Interviewer: The target is the bacterial ATP-dependent Clp protease adapter protein ClpS: MCAGKKSGRSGWDLARELTGNQSGVSEKSRTRTQQPPLFRVLMHNDDYTTMEFVVEVLQKVFHKSATEANRIMLHIHHQGTGVCGTFPFEIAETRVAQVHRLARQSGFPLRCSLEEA

The starting nanobody, numbered sequentially along its chain, is: DVQLVESGGGLVQPGGSLRLSCAASGFTASLNAMGWFRQAPGKEREFIGAIRLISGILYYAVSEKGRFTISRDNSKNTLYLQMNSLRPEDTAVYYCAAATSRYKPPVEESNMDYWGQGTLVTVSS

Computed backbone of the complex, before any changes:
């Protein structure tokens, strides 16, 4: 039950378009102001959270099927981290907060973190 | 009105570890996030990781997968960066930063309102 877990895209670069101009800029290049970045939610293995709870969270919070939730849970268990989903900033923070609330209500230290996709 | 002071930098061998500290003082009640950035010679400043001070939600740059860990001491307004398995390419000036916005992601340097002076980390080969 409390088994050891360790069981896990690059960040993005923005090219400089100082002469920016015209019509093609916002359509062809990523711009910081028009397309907010997506964030990957990572779930981290720990020695106390049960595998069954991880599957339940993946289904309830991240809407994974039972099959996919079990696959992700095993990946987290064996590799130490796993990707739960990718969302716009506000949704990603909300999902992490939901995981933490559910885990603490059940007495588990389960933790997620965010990284820019 | 907020000051950030980093400490803990220095010379370390490849494979070694360091823990950096950032002490926040002044009107710290205004802060919503704190984080770490670094700037290697000739490169742009890059994000390492951050934490939302109220929710505790952590952000990490992809490039630092698992080698760097952010933690804090809530009662002392101190942010830590634990760096393990250091490599020569980790040589940089490491900066603490803080943001007041609760709505902007704390991963862009343009979203940070306060900066420390930086602390130099040298990983010698």
């Amino acid at each position: 039950m409390c088994a050891g877990k360790k069981s896990g895209r690059s960040g993005w670069d923005l090219a400089r378009e100082l002469t920016g101009n015209q019509s093609g800029v916002s359509e062809k290049s990523r711009t910081r102001t028009q397309q907010p970045p997506l964030f990957r939610v990572l779930m981290h293995n720990d020695d106390y959270t049960t595998m069954e709870f991880v599957v339940e969270v993946l289904q309830k919070v991240f809407h994974k099927s039972a099959t996919e939730a079990n696959r992700i849970m095993l990946h987290i268990h064996h590799q130490g981290t796993g990707v739960c989903g990718t969302f716009p900033f506000e949704i990603a923070e909300t999902r992490v907060a939901q995981v933490h609330r559910l885990a603490r209500q059940s007495g588990f230290p389960l933790r997620c973190s965010l990284e820019e996709a | 009105d907020v000051q950030l002071v980093e400490s803990g930098g220095g010379l370390v061998q490849p494979g070694g570890s360091l823990r950096l500290s950032c002490a926040a003082s002044g009107f710290t009640a205004s802060l919503n996030a704190m984080g770490w950035f670094r700037q290697a010679p000739g490169k742009e400043r890059e994000f390492i990781g951050a934490i939302r001070l109220i929710s505790g939600i952590l952000y990490y740059a992809v490039s630092e997968k698992g080698r760097f860990t952010i933690s804090r001491d809530n009662s002392k307004n101190t942010l830590y960066l634990q760096m393990n398995s250091l490599r020569p390419e980790d040589t940089a000036v490491y900066y603490c930063a803080a943001a007041t916005s609760r709505y902007k992601p704390p991963v862009e340097e343009s979203n940070m309102d306060y900066w420390g002076q930086g602390t130099l980390v040298t990983v010698s080969s």

Designer: All the structures and effects here come from comparing computed predictions, not from measurement.

Interviewer: The first trial is Y59R. Binder Y59, in CDR2, lies against target F39, F89, E93 and L114 and hydrogen-bonds to E93. Would arginine hurt binding?

Designer: Yes, it's predicted to hurt badly, and the variant cannot be placed reliably on the target. Arginine could in principle pair with target E93, but it probably cannot replace an aromatic ring among those hydrophobic neighbours. The start remains the working design.

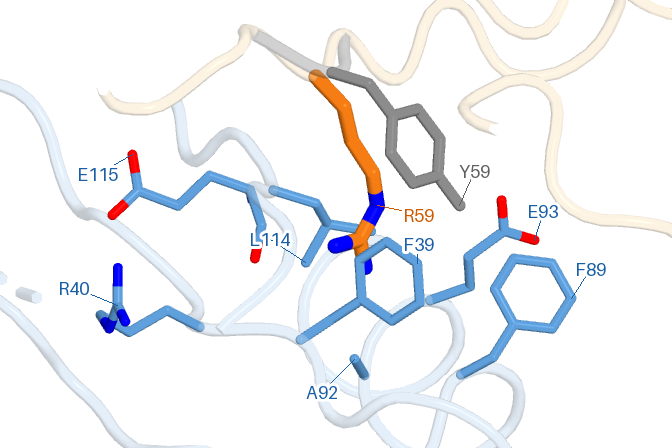
Y59R overlaid on the earlier pose, with the old side chain gray, the new one orange, and target residues including F39, F89, E93 and L114 blue. Dashes in these pictures mark polar contacts in a single prediction; the description keeps to bonds found in a majority of the models.

Interviewer: Binder M112, in CDR3, has no stable contact with the target. Does M112F improve or worsen binding?

Designer: It should improve it, so M112F joins the working design. Phenylalanine makes no lasting contact either, though the binder sits differently. The contacts don't explain the gain; an effect on the loop's own packing is one possibility.

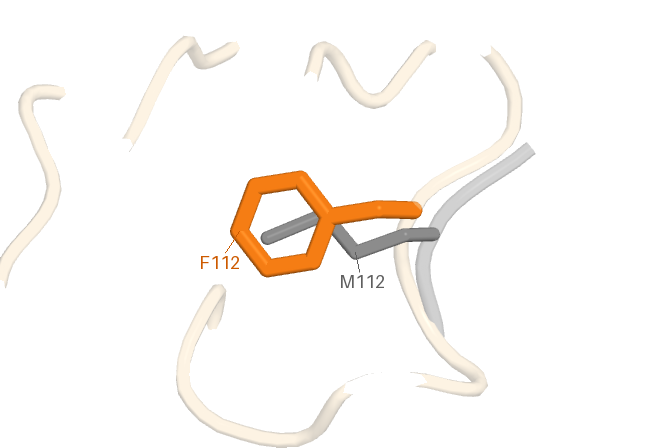
M112F, with no target residue near enough to draw.

Interviewer: Binder I57, in CDR2, nestles against target E93 and V96 on a helix and L114 on a strand. Is I57H a good or bad idea?

Designer: A bad one: predicted binding drops sharply, and no reliable bound arrangement emerges. A flat, polar ring is probably a poor substitute for a branched hydrocarbon between helix and strand. Isoleucine stays.

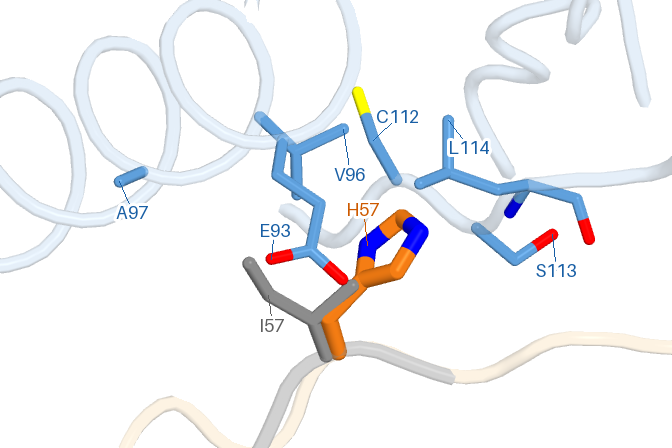
I57H overlaid on the earlier pose, near target E93, V96, A97 and L114.

Interviewer: Next door, binder L58 forms a backbone-to-backbone hydrogen bond with target L114. Your verdict on L58D: tighter, looser or the same?

Designer: Much looser, by prediction, so leucine is kept. The backbone bond survives in a shifted pose, the aspartate touches target S113, and binder P106 reaches target F89. Those added contacts don't account for the loss. It may be costly to pull a charged group away from water beside the paired backbones.

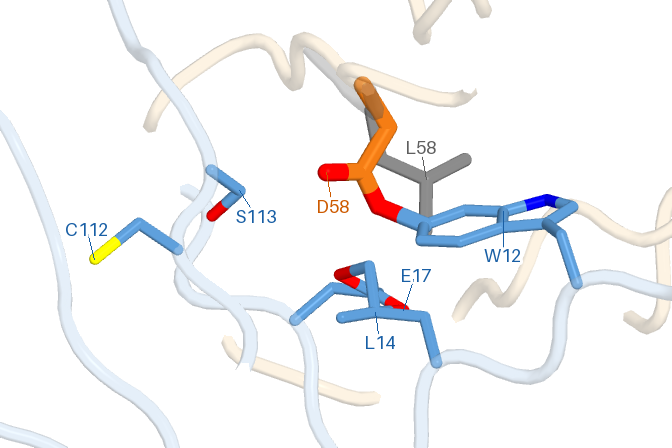
L58D, with the old binder overlaid on the new pose, near target W12, L14, E17, C112 and S113.

Interviewer: Binder P105, in CDR3, rests against target F39 and F89. Would P105S weaken the binder's hold?

Designer: Yes, a large loss is expected, and proline stays. The binder shifts, serine touches only target F89, and binder P106 meets that ring too. Proline probably offers both a nonpolar surface for the phenylalanines and a restrained backbone, which small, polar serine lacks.

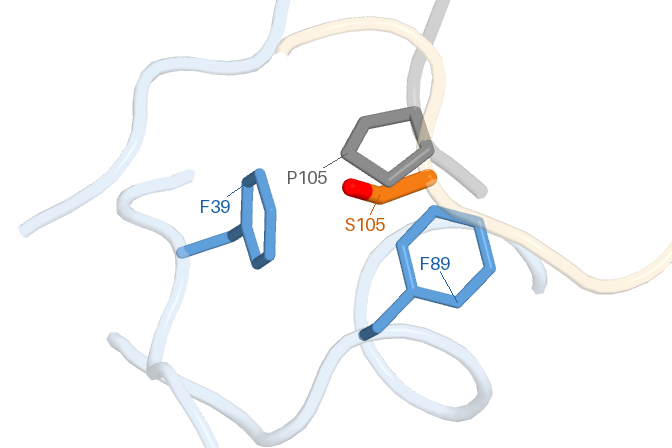
P105S beside target F39 and F89.

Interviewer: What about P105Y, replacing the same proline against target F39 and F89? Better or worse?

Designer: Far worse in the prediction, so it is set aside. Tyrosine keeps both contacts and adds target P37, but the pose moves and binder G56 loses its backbone hydrogen bond to target R111. With both a small and a large replacement faring poorly, proline's shape and rigidity seem to matter more than reach.

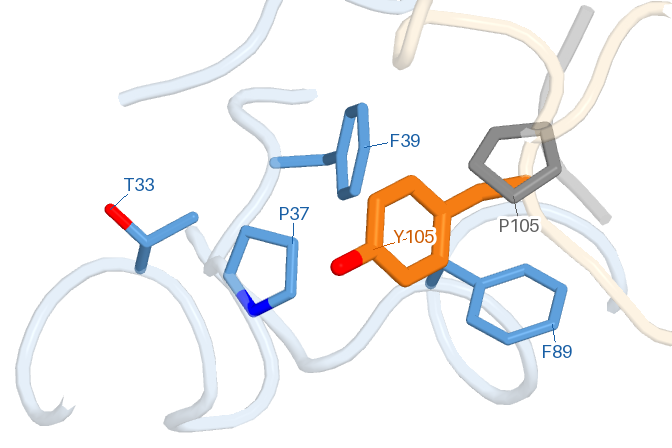
P105Y with target T33, P37, F39 and F89.

Interviewer: Binder T100, also in CDR3, makes no consistent target contact. T100I: good idea or bad?

Designer: Good; computed affinity rises, and T100I is carried forward alongside M112F. Isoleucine doesn't settle against the target itself, but the pose adjusts, and binder R52 now presses against target E93, its salt-bridge partner. The benefit may therefore be indirect, through how the loops are seated.

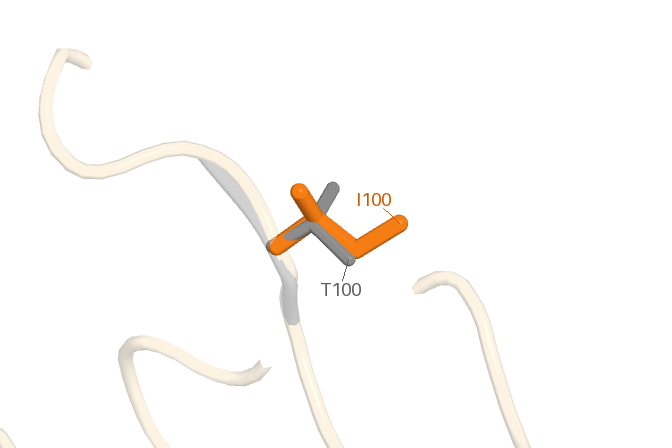
T100I, with the old binder overlaid on the new pose and no target residue close enough to show.

Interviewer: In CDR1, binder T28 likewise lacks a stable target contact. Is T28I tighter, looser or the same?

Designer: Looser, as modelled, so threonine stays. The binder shifts, with isoleucine still finding no regular partner, and the contacts offer no explanation. The same substitution can evidently go either way at different positions outside the interface.

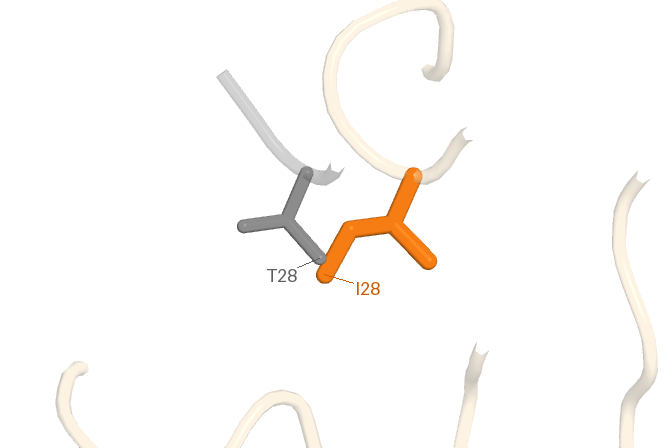
T28I, with no target residue within drawing distance.

Interviewer: I57H comes up again, now with T100I present. Would it hurt to replace the isoleucine lying against target E93, V96 and L114 in this background?

Designer: Yes, the predicted damage is again severe, with no dependable pose, and the mutation is dropped. Whatever T100I contributes, it doesn't appear to relax the need for a well-fitting hydrophobic side chain here.

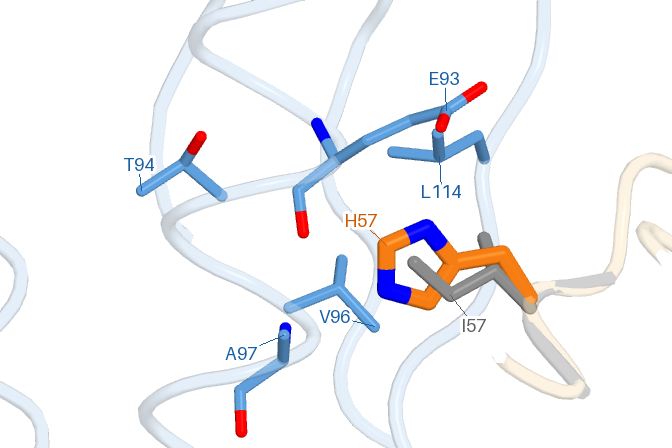
I57H overlaid on the earlier pose, among target E93, T94, V96, A97 and L114.

Interviewer: Binder V107, in CDR3, leans on target F39. Does V107T improve or worsen binding?

Designer: Neither; the prediction looks neutral. Threonine still meets target F39. It has nearly the size and branching of valine, which probably preserves the contact despite the added hydroxyl. The working design keeps valine.

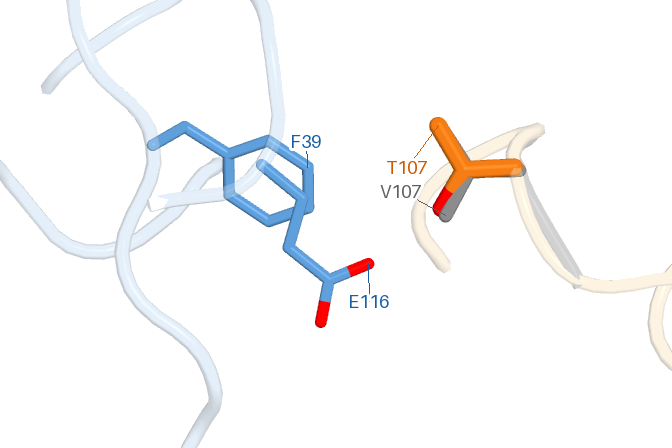
V107T near target F39 and E116.

Interviewer: Binder Y103, in CDR3, only grazes target F89. Is Y103D a good or bad move?

Designer: A good one: binding is expected to strengthen, and Y103D enters the working design. The pose changes, though aspartate also just brushes target F89. The tyrosine ring seems dispensable, but no new contact explains why aspartate does better.

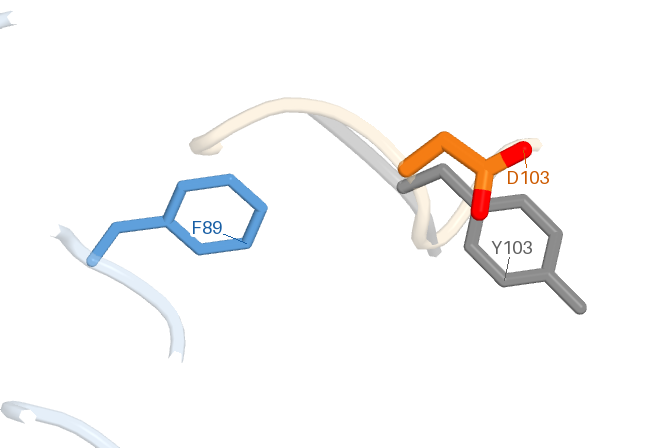
Y103D beside target F89.

Interviewer: Binder R52, in CDR2, lies against target E93 and forms a salt bridge with it. What's the verdict on R52H?

Designer: Predicted to be much looser, so arginine stays. Histidine hydrogen-bonds to target E93 and touches target F89, but the salt bridge is gone. As the pose shifts, binder Y59 regains contact with target F89, while binder G56 loses its bond to target R111. Shorter and mostly uncharged, histidine probably cannot match arginine's pairing with the glutamate.

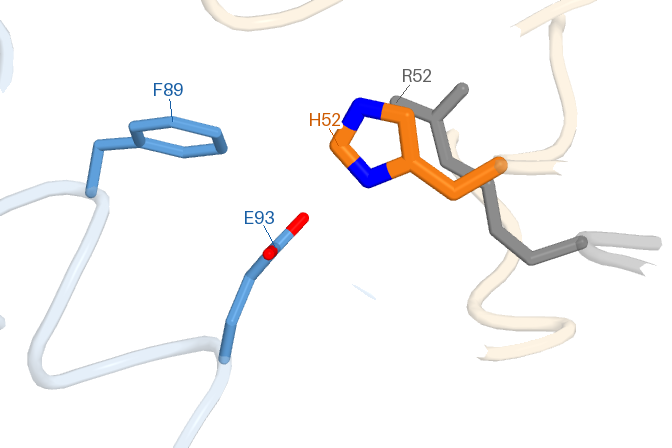
R52H with target F89 and E93.

Interviewer: Back at binder I57, against target E93, V96 and L114, would I57K hurt?

Designer: Yes, heavily, according to the prediction, which gives no trustworthy placement. Lysine might look like a partner for target E93, but it would probably also bring charge against the nonpolar V96 and L114. The working design is unchanged.

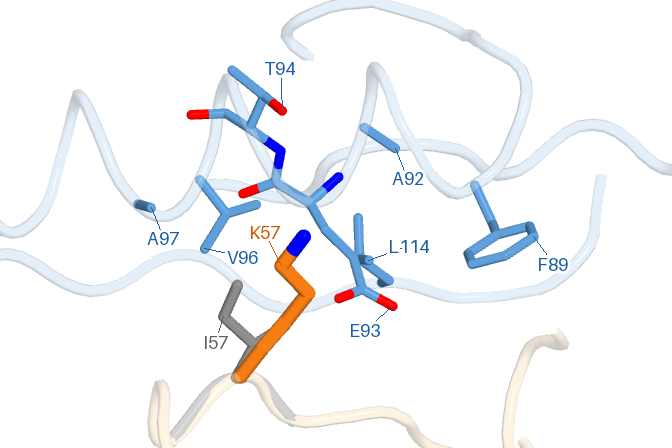
I57K overlaid on the earlier pose, with target residues including E93, V96 and L114.

Interviewer: And I57W, replacing that same isoleucine beside target E93, V96 and L114: does it help or harm?

Designer: It should harm binding greatly, and again the bound arrangement is uncertain. Tryptophan is largely hydrophobic, so that property alone seems insufficient. Taken with histidine and lysine, it suggests a site suited to a compact aliphatic side chain. Isoleucine is retained.

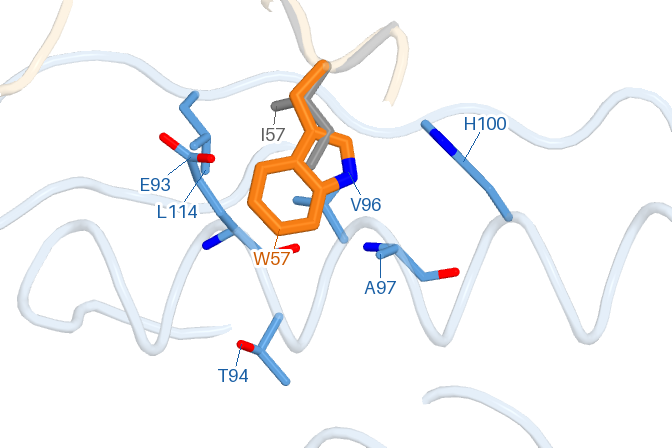
I57W overlaid on the earlier pose, near target E93, V96, H100 and L114.

Interviewer: Binder G56, in CDR2, hydrogen-bonds through its backbone to target R111. G56A: good idea or bad?

Designer: Neither, really. Predicted binding holds steady, and glycine stays. The pose shifts and alanine has no persistent target contact, so that hydrogen bond appears expendable. Its loss alone is therefore unlikely to explain the results for P105Y and R52H.

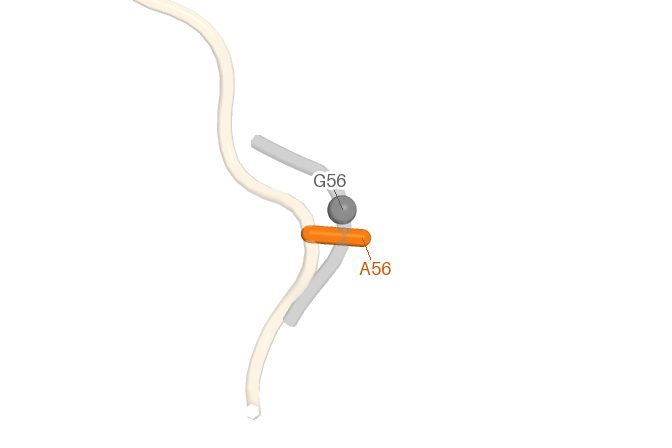
G56A, with no target residue close enough to appear.

Interviewer: Binder K104, in CDR3, makes only glancing contact with target F89. Is K104Q tighter, looser or the same?

Designer: About the same, as computed, so lysine remains. Glutamine skims target F89 just as lightly, suggesting that the positive charge contributes little here.

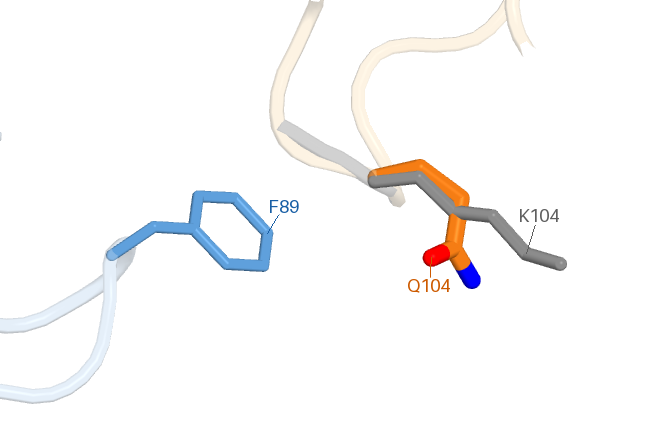
K104Q beside target F89.

Interviewer: Which design comes out best overall?

Designer: The one carrying T100I/Y103D/M112F. It is predicted to bind far better than the start, with a confidently modelled interface: DVQLVESGGGLVQPGGSLRLSCAASGFTASLNAMGWFRQAPGKEREFIGAIRLISGILYYAVSEKGRFTISRDNSKNTLYLQMNSLRPEDTAVYYCAAAISRDKPPVEESNFDYWGQGTLVTVSS

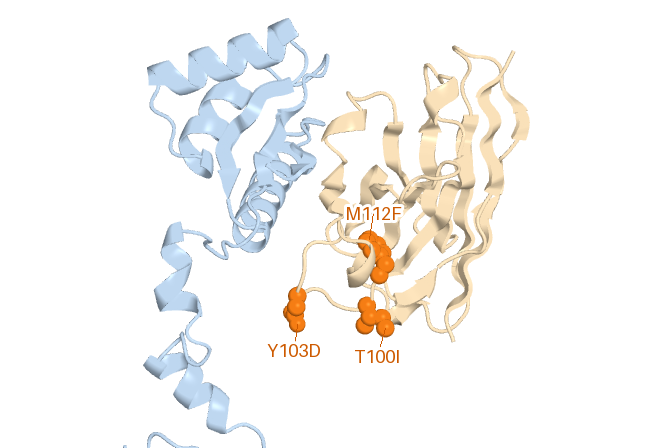
The whole final complex, with the target pale blue, the binder pale orange, and the T100I/Y103D/M112F side chains as orange spheres.

Interviewer: So what does this target want from a binder?

Designer: The predictions favor an interface built around CDR2. Binder I57 supplies a compact hydrophobic side chain against target E93, V96 and L114. Binder Y59 lays an aromatic ring against target F39 and L114 and hydrogen-bonds to E93, while binder R52 offers that glutamate a long, positively charged partner. The backbones of binder L58 and framework Y60 pair with the target strand at L114. In CDR3, proline is favored at binder position 105, against target F39 and F89, while position 107 accepts valine or threonine.

They also favor binder I100, D103 and F112, which hardly meet the target and may act through loop shape. They disfavor charge or bulky rings at binder position 57, aspartate at 58, arginine at 59, histidine at 52, serine or tyrosine at 105, and isoleucine at 28. In particular, they argue against trading a well-fitted hydrophobic contact for a positive charge simply because target E93 is nearby.